Antibody Fv designs against a Streptomyces SUKH-4 immunity protein

The starting design is an antibody Fv that sits mainly on the helices of a SUKH-4 immunity protein from an unclassified Streptomyces, with its light chain reaching neighbouring strands and a loop. All structures and binding effects here are computed predictions, not measurements.

Target sequence, possibly one domain of the protein: MQWAFGVEPDTGKVYYVLPGGEAWFANSSIDLWLQTLHHYGRYVSESPILNDPDEHEDEALAELRELAKELKEIDPPAFEGYVGFIWAEFLERWLW

Starting design: VH: QVQLQQSGAELVKPGASVKLSCKASGYRSTIPSVNWVRQRPEQGLEWIGWINSIVDETQYNEKFKGKATLTTDTSSSTAYMQLSRLTSEDSAVYFCARALGVFEEFYWGQGTLVTVSA VL: DIVMTQSPATLSVTPGDRVSLSCRASQSLGSKLHWYQQKSHESPRLLIKYASTLDSGIPSRFSGSGSGSDFTLSINSVEPEDVGVYYCQNVYQYPLTFGAGTKLELK

In silico complex, binder last:
Amino acid sequence: MQWAFGVEPDTGKVYYVLPGGEAWFANSSIDLWLQTLHHYGRYVSESPILNDPDEHEDEALAELRELAKELKEIDPPAFEGYVGFIWAEFLERWLW
Amino acid sequence: QVQLQQSGAELVKPGASVKLSCKASGYRSTIPSVNWVRQRPEQGLEWIGWINSIVDETQYNEKFKGKATLTTDTSSSTAYMQLSRLTSEDSAVYFCARALGVFEEFYWGQGTLVTVSA
Amino acid sequence: DIVMTQSPATLSVTPGDRVSLSCRASQSLGSKLHWYQQKSHESPRLLIKYASTLDSGIPSRFSGSGSGSDFTLSINSVEPEDVGVYYCQNVYQYPLTFGAGTKLELK
Repeated sequence: MQWAFGVEPDTGKVYYVLPGGEAWFANSSIDLWLQTLHHYGRYVSESPILNDPDEHEDEALAELRELAKELKEIDPPAFEGYVGFIWAEFLERWLW
Repeated sequence: QVQLQQSGAELVKPGASVKLSCKASGYRSTIPSVNWVRQRPEQGLEWIGWINSIVDETQYNEKFKGKATLTTDTSSSTAYMQLSRLTSEDSAVYFCARALGVFEEFYWGQGTLVTVSA
Repeated sequence: DIVMTQSPATLSVTPGDRVSLSCRASQSLGSKLHWYQQKSHESPRLLIKYASTLDSGIPSRFSGSGSGSDFTLSINSVEPEDVGVYYCQNVYQYPLTFGAGTKLELK
């Protein structure tokens, strides 16, 4: 079973689908999903702090908070609440 | 393993406030998100709310708005819940928990007993 | 708010019995439901996540089934240490409500 992003055909909303079939809301549209993914990917690939978070735990948290703000500006509904909003889970994952 | 350690029992008078703490420890002990749950004597579990310090989001059960206030202190890896204007109906055990997430195991704190008595 | 209805309220069993505990939600949750066990004077313990996934370290005699609005926790051979209260929780939509619990006790 593979994890995948998918589009709900009736609404155009993007969901993240887990191996067991559980779906979590990701983004309001494909366009906003692409913008979010691009911004997230560029930020984390360019951050020496996030690529070594064990040694820089406080700085990693500060960067994740900044990134969360930037992603909220792209697609605010992606960050309304914790339950069913997968980008918040991806950000927390860096601290695990 | 993440562990959640809660502050000790509180004996307080009606009308007072109390601030309960929940400290994360273990590997990568930064505390990004916490749920709070109440259990009154011989009763079931009630979800109070949730706070996430990465996304700056707080969600409250409407029943507890005005009663509970959730905050975090990232420098000490501690989440807090303040309970205001206590009455005897607020006497309960209060749990913090990491109960949600698509990637994570779920952990509960040991609970804090709050007793409100004249 | 999503109302979680558990039945029965109390279940008296003999060790070795196969039992089923019911949880019904007032609207569809998909599979976003958790089951907890709480023994006397302890914190709740997660048993089943997302309706059917057994949590790490939980004995294989426990299982969960169902989706949508009807869910079942099963114990295929009850042991004395299974005494306690079992809760289901909506993890689909805020507020993340619990059922009232099913108390499992021995005859």

Binder residues carry H: or L: for the heavy or light chain, and target residues have no prefix. Numbering is sequential along each chain.

In CDR-H2, H:I54 lies against L61, L64, L91, E92 and L95, while H:D56 pairs with R65. The acidic E92 takes hydrogen bonds from H:S33 and H:N52 and a salt bridge from H:R98. In CDR-H3, H:V102 and H:F103 cover I86 and E89. The light chain meets W24 through L:K32 and L:Y50, and the G81–V83 loop through L:Y94.

1. H:P32R/H:I54Y makes the modelled interaction much weaker than in the starting design. The proline rested on E92 and the isoleucine among the target's leucines, but the mutant cannot be placed reliably. Two larger side chains may crowd this helical surface, though neither is tested alone.

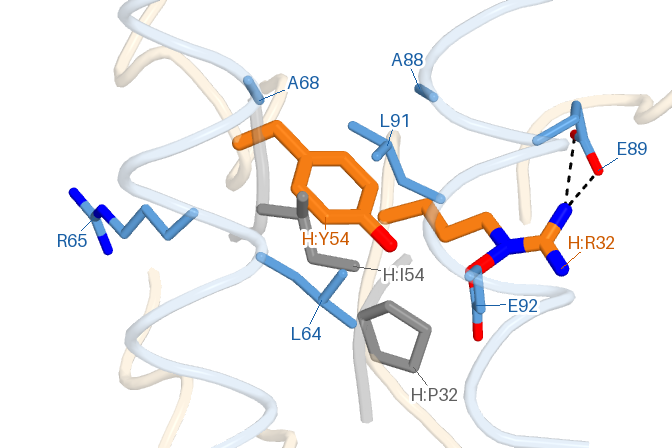
H:I54Y/H:P32R near L64, L91 and E92, with old side chains in gray, new ones in orange and target residues in blue. Dashes in these pictures mark polar contacts in a single prediction; a bond that most other predictions lack is treated as absent in the text.

2. With H:V55F/H:R98V, the modelled interaction gets weaker. The phenylalanine keeps F79 and A88 and adds A68, Y82 and L91, but the backbone hydrogen bond to K72 goes. H:V98 still touches W96 yet cannot form the salt bridge to E92. The lost charge pair may outweigh the wider packing.

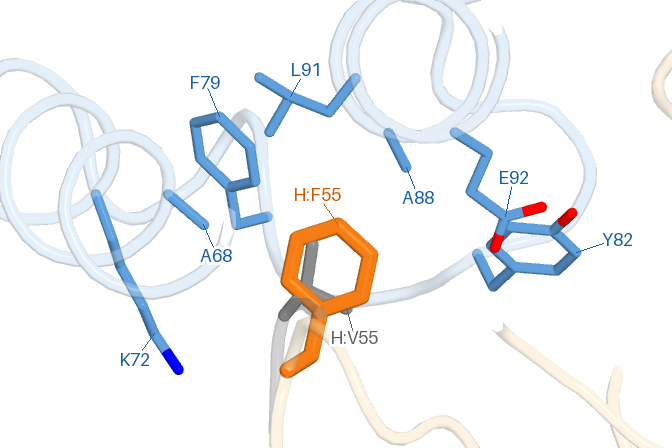
H:V55F among A68, K72, F79, Y82, A88 and L91.

3. L:V91N/L:Y94W strengthens the modelled interaction and becomes the running best. The tryptophan covers G81, Y82 and V83 as the tyrosine did, without its hydrogen bond to the Y82 backbone. L:N91 only grazes V83, like the valine, and also brushes W24. Elsewhere, H:W50 shifts from Y82 to F85 and L:Y50 gains L18. A broader ring may suit the loop, but the credit belongs to the pair.

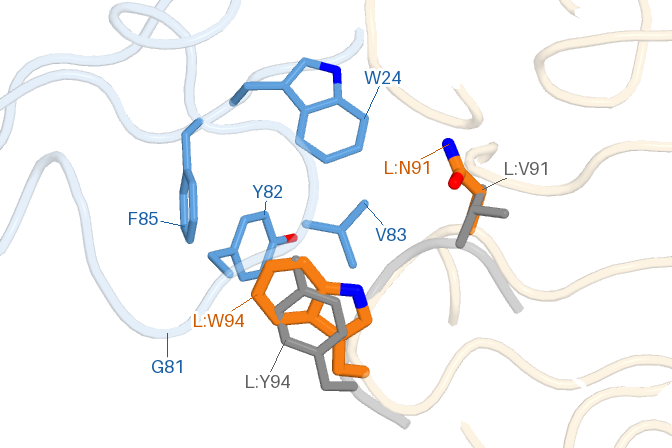
L:Y94W/L:V91N with W24, G81, Y82, V83 and F85.

4. The modelled interaction is about unchanged by L:G30D/L:Y50T, so mutant 3 remains the running best. Neither L:G30 nor L:D30 makes a lasting contact. The small threonine keeps E22 but loses the tyrosine's reach to L18 and W24, which suggests that this packing is dispensable.

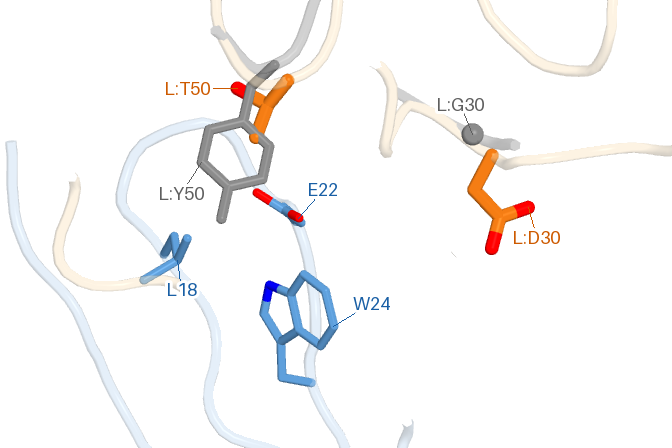
L:Y50T/L:G30D with L18, E22 and W24.

5. H:S33R/L:Y92F leaves the modelled interaction far weaker. The serine donated a hydrogen bond to E92, whereas the tyrosine only skimmed Y82. No dependable pose emerges to explain the loss. Arginine complements E92 in charge, but may be too long for a site that fits serine.

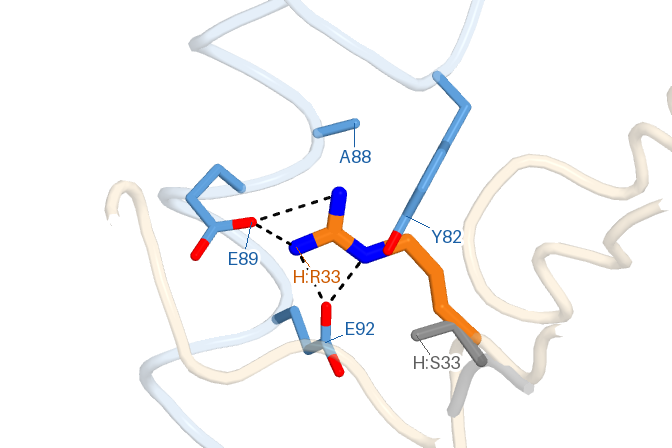
H:S33R near Y82, A88, E89 and E92.

6. After H:F103Y/L:K32L, the modelled interaction stays about level, and neither substitution is kept. H:Y103 lies on W24, giving up the phenylalanine's contacts with Y16, E89, F90 and R93. L:L32 loses the lysine's contact with E22 and hydrogen bond to the A23 backbone, and only brushes L18 and W24. New contacts in CDR-H1, including a salt bridge from H:R28 to E57, may compensate.

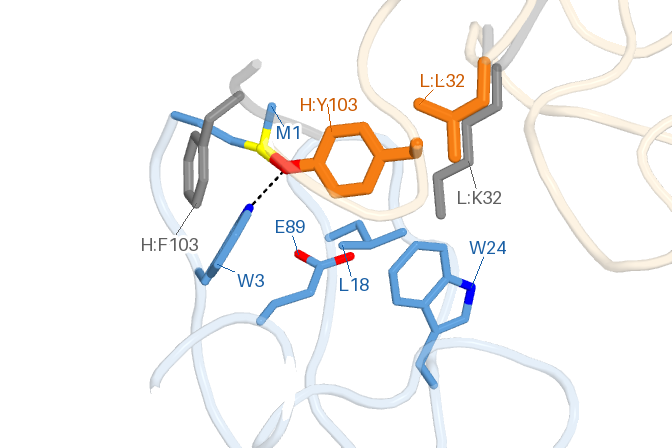
H:F103Y/L:K32L near L18, W24 and E89, with the old binder laid onto the new pose.

7. The modelled interaction becomes much weaker with H:P32E/H:I54R. The mutant has no reliable placement, so the explanation rests on the old contacts. A glutamate would face the like-charged E92, and an arginine would bring charge among L61, L64 and L91. Either could be costly.

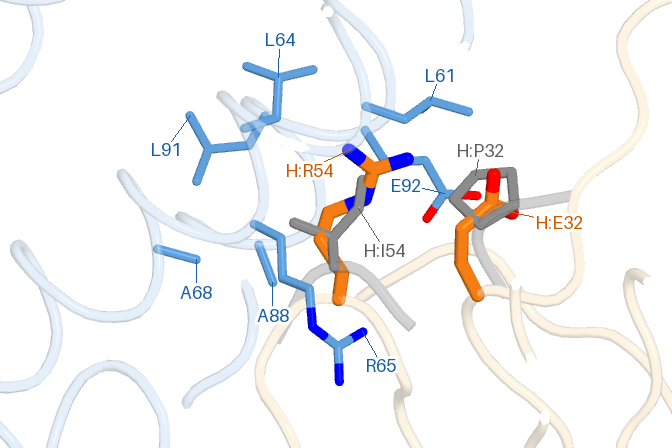
H:I54R/H:P32E with L61, L64, R65, L91 and E92.

8. H:T58I/L:L29I gives a stronger modelled interaction, and both substitutions join those of mutant 3 in the running best. Neither position holds a steady contact before or after. However, H:V55 gains F85, H:E57 settles against G81, and H:Q59 hydrogen-bonds to the G81 backbone, while H:W50 leaves F85 and H:R28 loses its bond to the W94 backbone. The effect looks indirect, perhaps a reseating of CDR-H2 against the target loop.

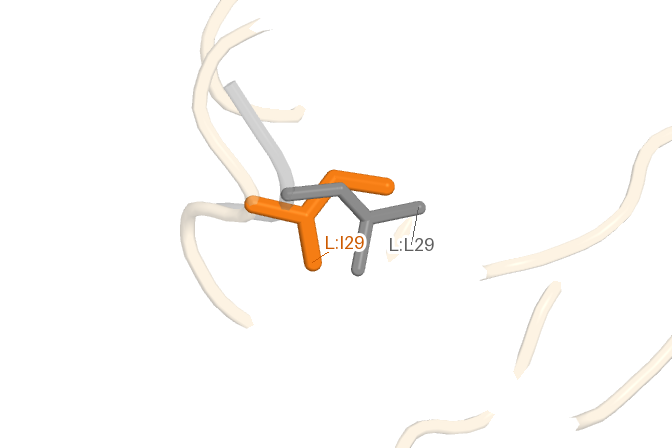
L:L29I, with no target residue close enough to be drawn.

9. L:K32L/L:N91D weakens the modelled interaction relative to the new running best. The leucine keeps E22 but loses W24 and the A23 hydrogen bond. The aspartate makes a hydrogen bond to Y82 that the asparagine lacked, yet all three contacts gained in mutant 8 disappear. Since L:K32L is tolerated in mutant 6, the new negative charge is a suspect, although the backgrounds differ.

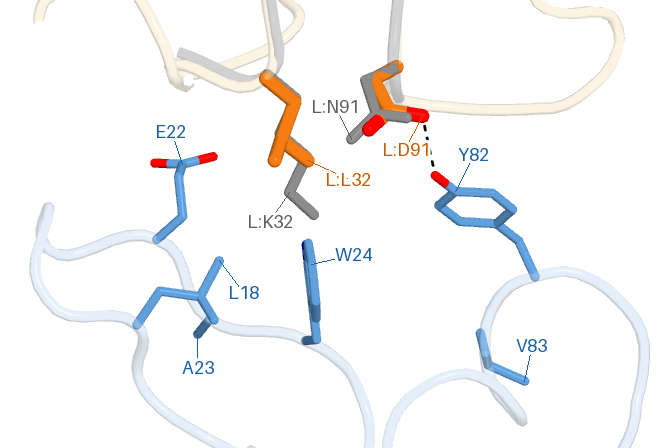
L:K32L/L:N91D with E22, A23, W24, Y82 and V83.

10. With H:E105D/L:D55E, the modelled interaction is weaker. H:E105 formed a salt bridge with R93, while aspartate, one methylene shorter, hardly reaches R93 or W96. The light-chain position has no steady contact in either form, and the three contacts from mutant 8 go again. Pairing with R93 appears to need length as well as charge.

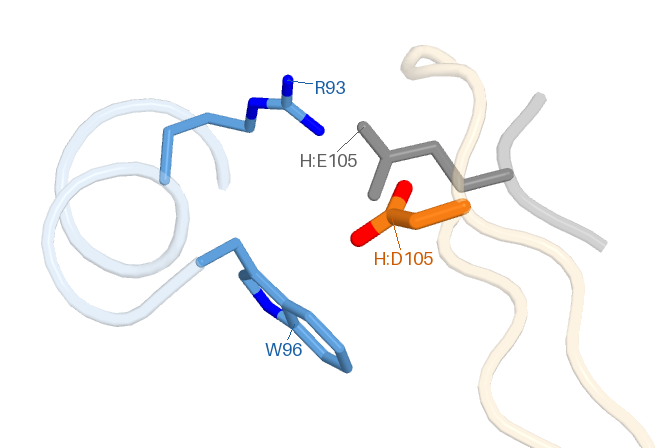
H:E105D beside R93 and W96.

11. A weaker modelled interaction follows H:S53A/H:F106Y. The alanine retains the serine's backbone hydrogen bond to R65, and neither aromatic residue steadily touches the target. The three contacts from mutant 8 are lost, but nothing at the substituted sites explains the result.

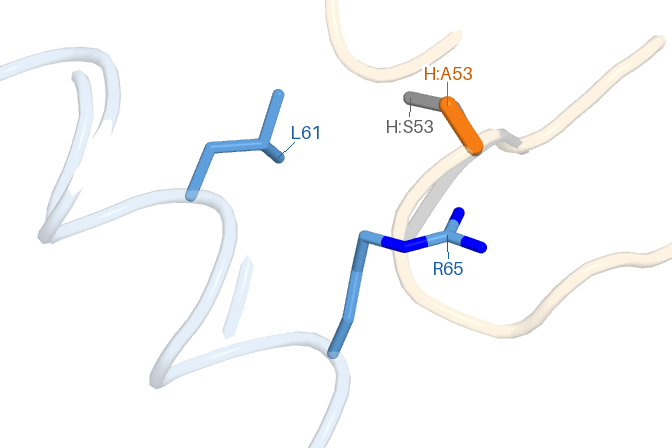
H:S53A beside L61 and R65.

12. Combined as H:S53A/H:E105D, two earlier substitutions also weaken the modelled interaction. The backbone bond to R65 survives, but the R93 salt bridge and the three contacts from mutant 8 do not. H:V55 gains a backbone bond to K72 and L:W94 gains packing against G81, apparently too little in return. This fits a need for the longer glutamate without isolating it.

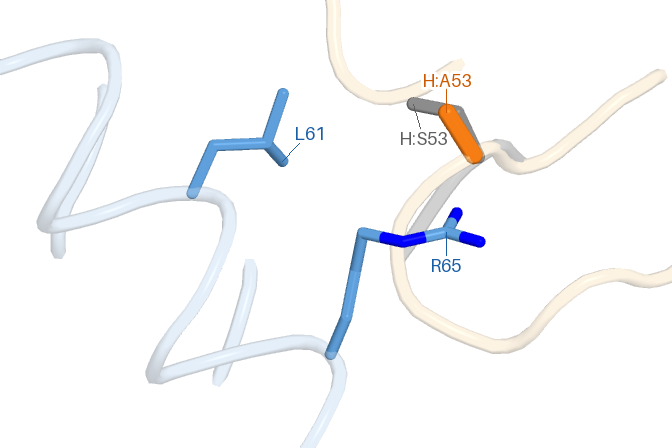
H:S53A with target residues L61 and R65.

13. H:I54R/L:Y50G makes the modelled interaction far weaker. The isoleucine's packing among the leucines and the tyrosine's against L18 and W24 give way to a complex with no trustworthy pose. Because mutant 4 tolerates losing that tyrosine and mutant 7 shares H:I54R, charge in the leucine patch is the likelier cause, though glycine could also loosen CDR-L2.

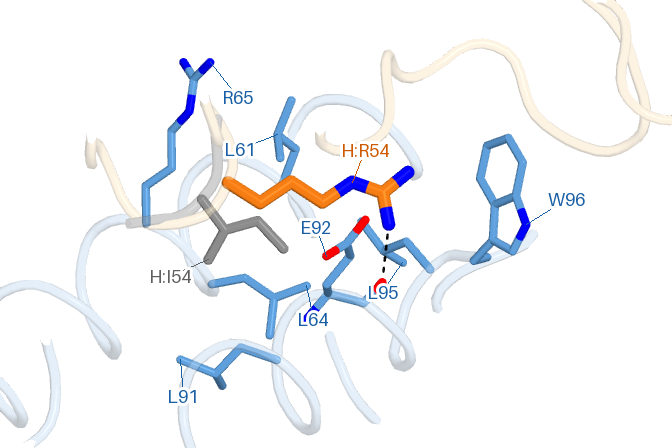
H:I54R among L61, L64, L91, E92 and L95.

14. The modelled interaction gets much weaker with H:P32F/H:R98W. The phenylalanine extends the proline's contact with E92 to L95 and W96, and the tryptophan keeps W96. However, E92 loses both its salt bridge from H:R98 and its hydrogen bond from H:S33. As in mutant 2, extra nonpolar contact seems a poor exchange for this carboxylate's polar partners.

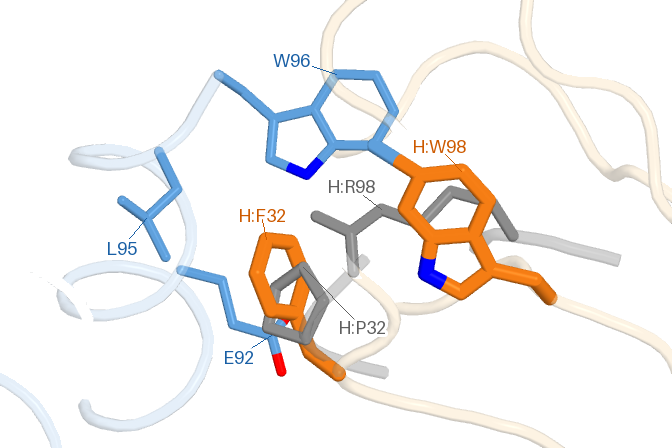
H:P32F/H:R98W against E92, L95 and W96.

15. H:R28L/H:V102L yields a weaker modelled interaction. H:L28 preserves the packing against L95 and W96 but gives up salt bridges to D54 and E57. H:L102 keeps Y16, W24 and I86 while losing G84 and E89, including the backbone hydrogen bond to the latter. The contacts from mutant 8 also go. Lost charge pairing and a poorer fit in CDR-H3 are both plausible causes.

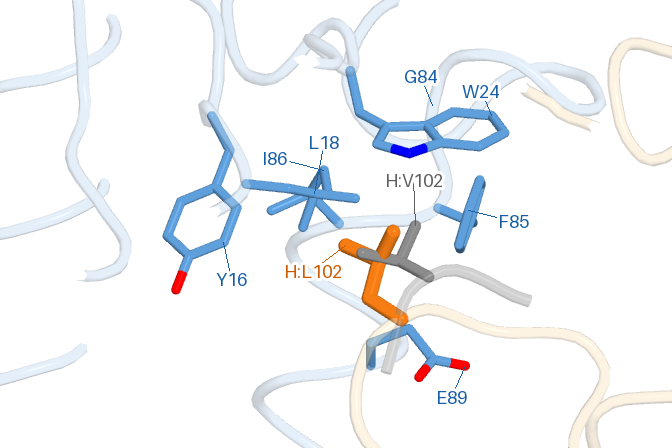
H:V102L among Y16, W24, G84, I86 and E89.

16. With H:S53H/H:F103I, the modelled interaction weakens. The histidine keeps the backbone bond to R65, adds another hydrogen bond to it, and lies against L61 and R65. The isoleucine retains I86, E89 and F90 but lacks the phenylalanine's contact with R93. H:E57 and H:Q59 also leave G81, and these losses may outweigh the gains, which include contacts with F85 and K72.

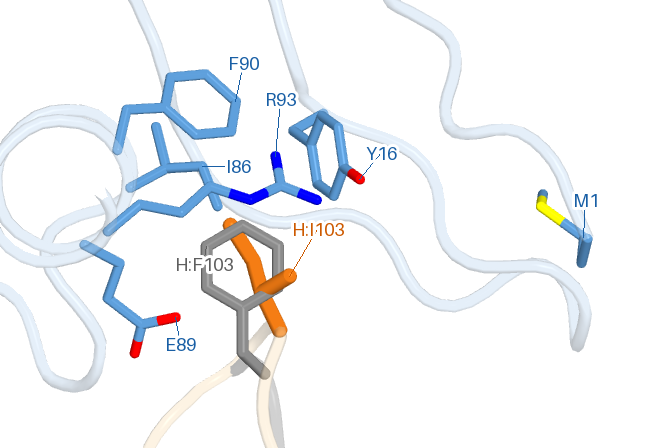
H:F103I with I86, E89, F90 and R93.

17. The modelled interaction comes out weaker for H:Y27R/H:I54T. The arginine turns a hydrogen bond with D54 into a salt bridge. The threonine holds L64, L91 and E92 but loses L61, and H:P32 slips off E92. A smaller, more polar side chain probably covers the leucine patch less well, although the arginine may contribute to the loss.

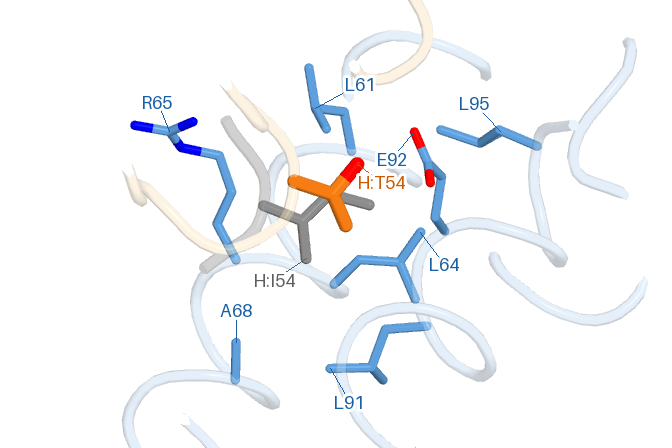
H:I54T among L61, L64, L91 and E92.

The best design overall is mutant 8, carrying H:T58I/L:L29I/L:V91N/L:Y94W. Its modelled interaction is much stronger than that of the starting design, and its interface is predicted with moderate confidence.

Final design: VH: QVQLQQSGAELVKPGASVKLSCKASGYRSTIPSVNWVRQRPEQGLEWIGWINSIVDEIQYNEKFKGKATLTTDTSSSTAYMQLSRLTSEDSAVYFCARALGVFEEFYWGQGTLVTVSA VL: DIVMTQSPATLSVTPGDRVSLSCRASQSIGSKLHWYQQKSHESPRLLIKYASTLDSGIPSRFSGSGSGSDFTLSINSVEPEDVGVYYCQNNYQWPLTFGAGTKLELK

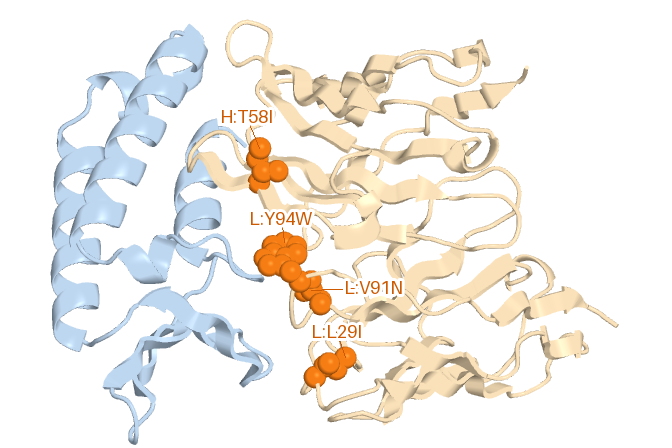
The final complex, with the target in pale blue, the binder in pale orange and side chains that differ from the start as orange spheres.

The target's preferences are inferred from paired substitutions. On its helices, the predictions favor a medium-sized aliphatic residue, H:I54, against L61, L64 and L91. Around E92 they favor compact H:P32, hydrogen bonds from H:S33 and H:N52, and the positive charge of H:R98. Long charged side chains, H:R28 facing D54 and E57 and H:E105 facing R93, also appear worth keeping. Nonpolar H:V102 and H:F103 cover the surface around I86, although tyrosine is tolerated at the latter position in one pairing.

Both predicted gains coincide with changed contacts along the G81–F85 loop. The favored arrangement has aromatic L:W94 with neutral L:N91, and H:I58 with L:I29 away from the contact surface, while H:V55, H:E57 and H:Q59 meet the loop. L:K32 and L:Y50, by the strands, seem more forgiving.

The predictions argue against charged or polar residues in the leucine patch, bulky or acidic replacements beside E92, and shortening or neutralizing the salt-bridge partners above, even when the mutant gains packing elsewhere.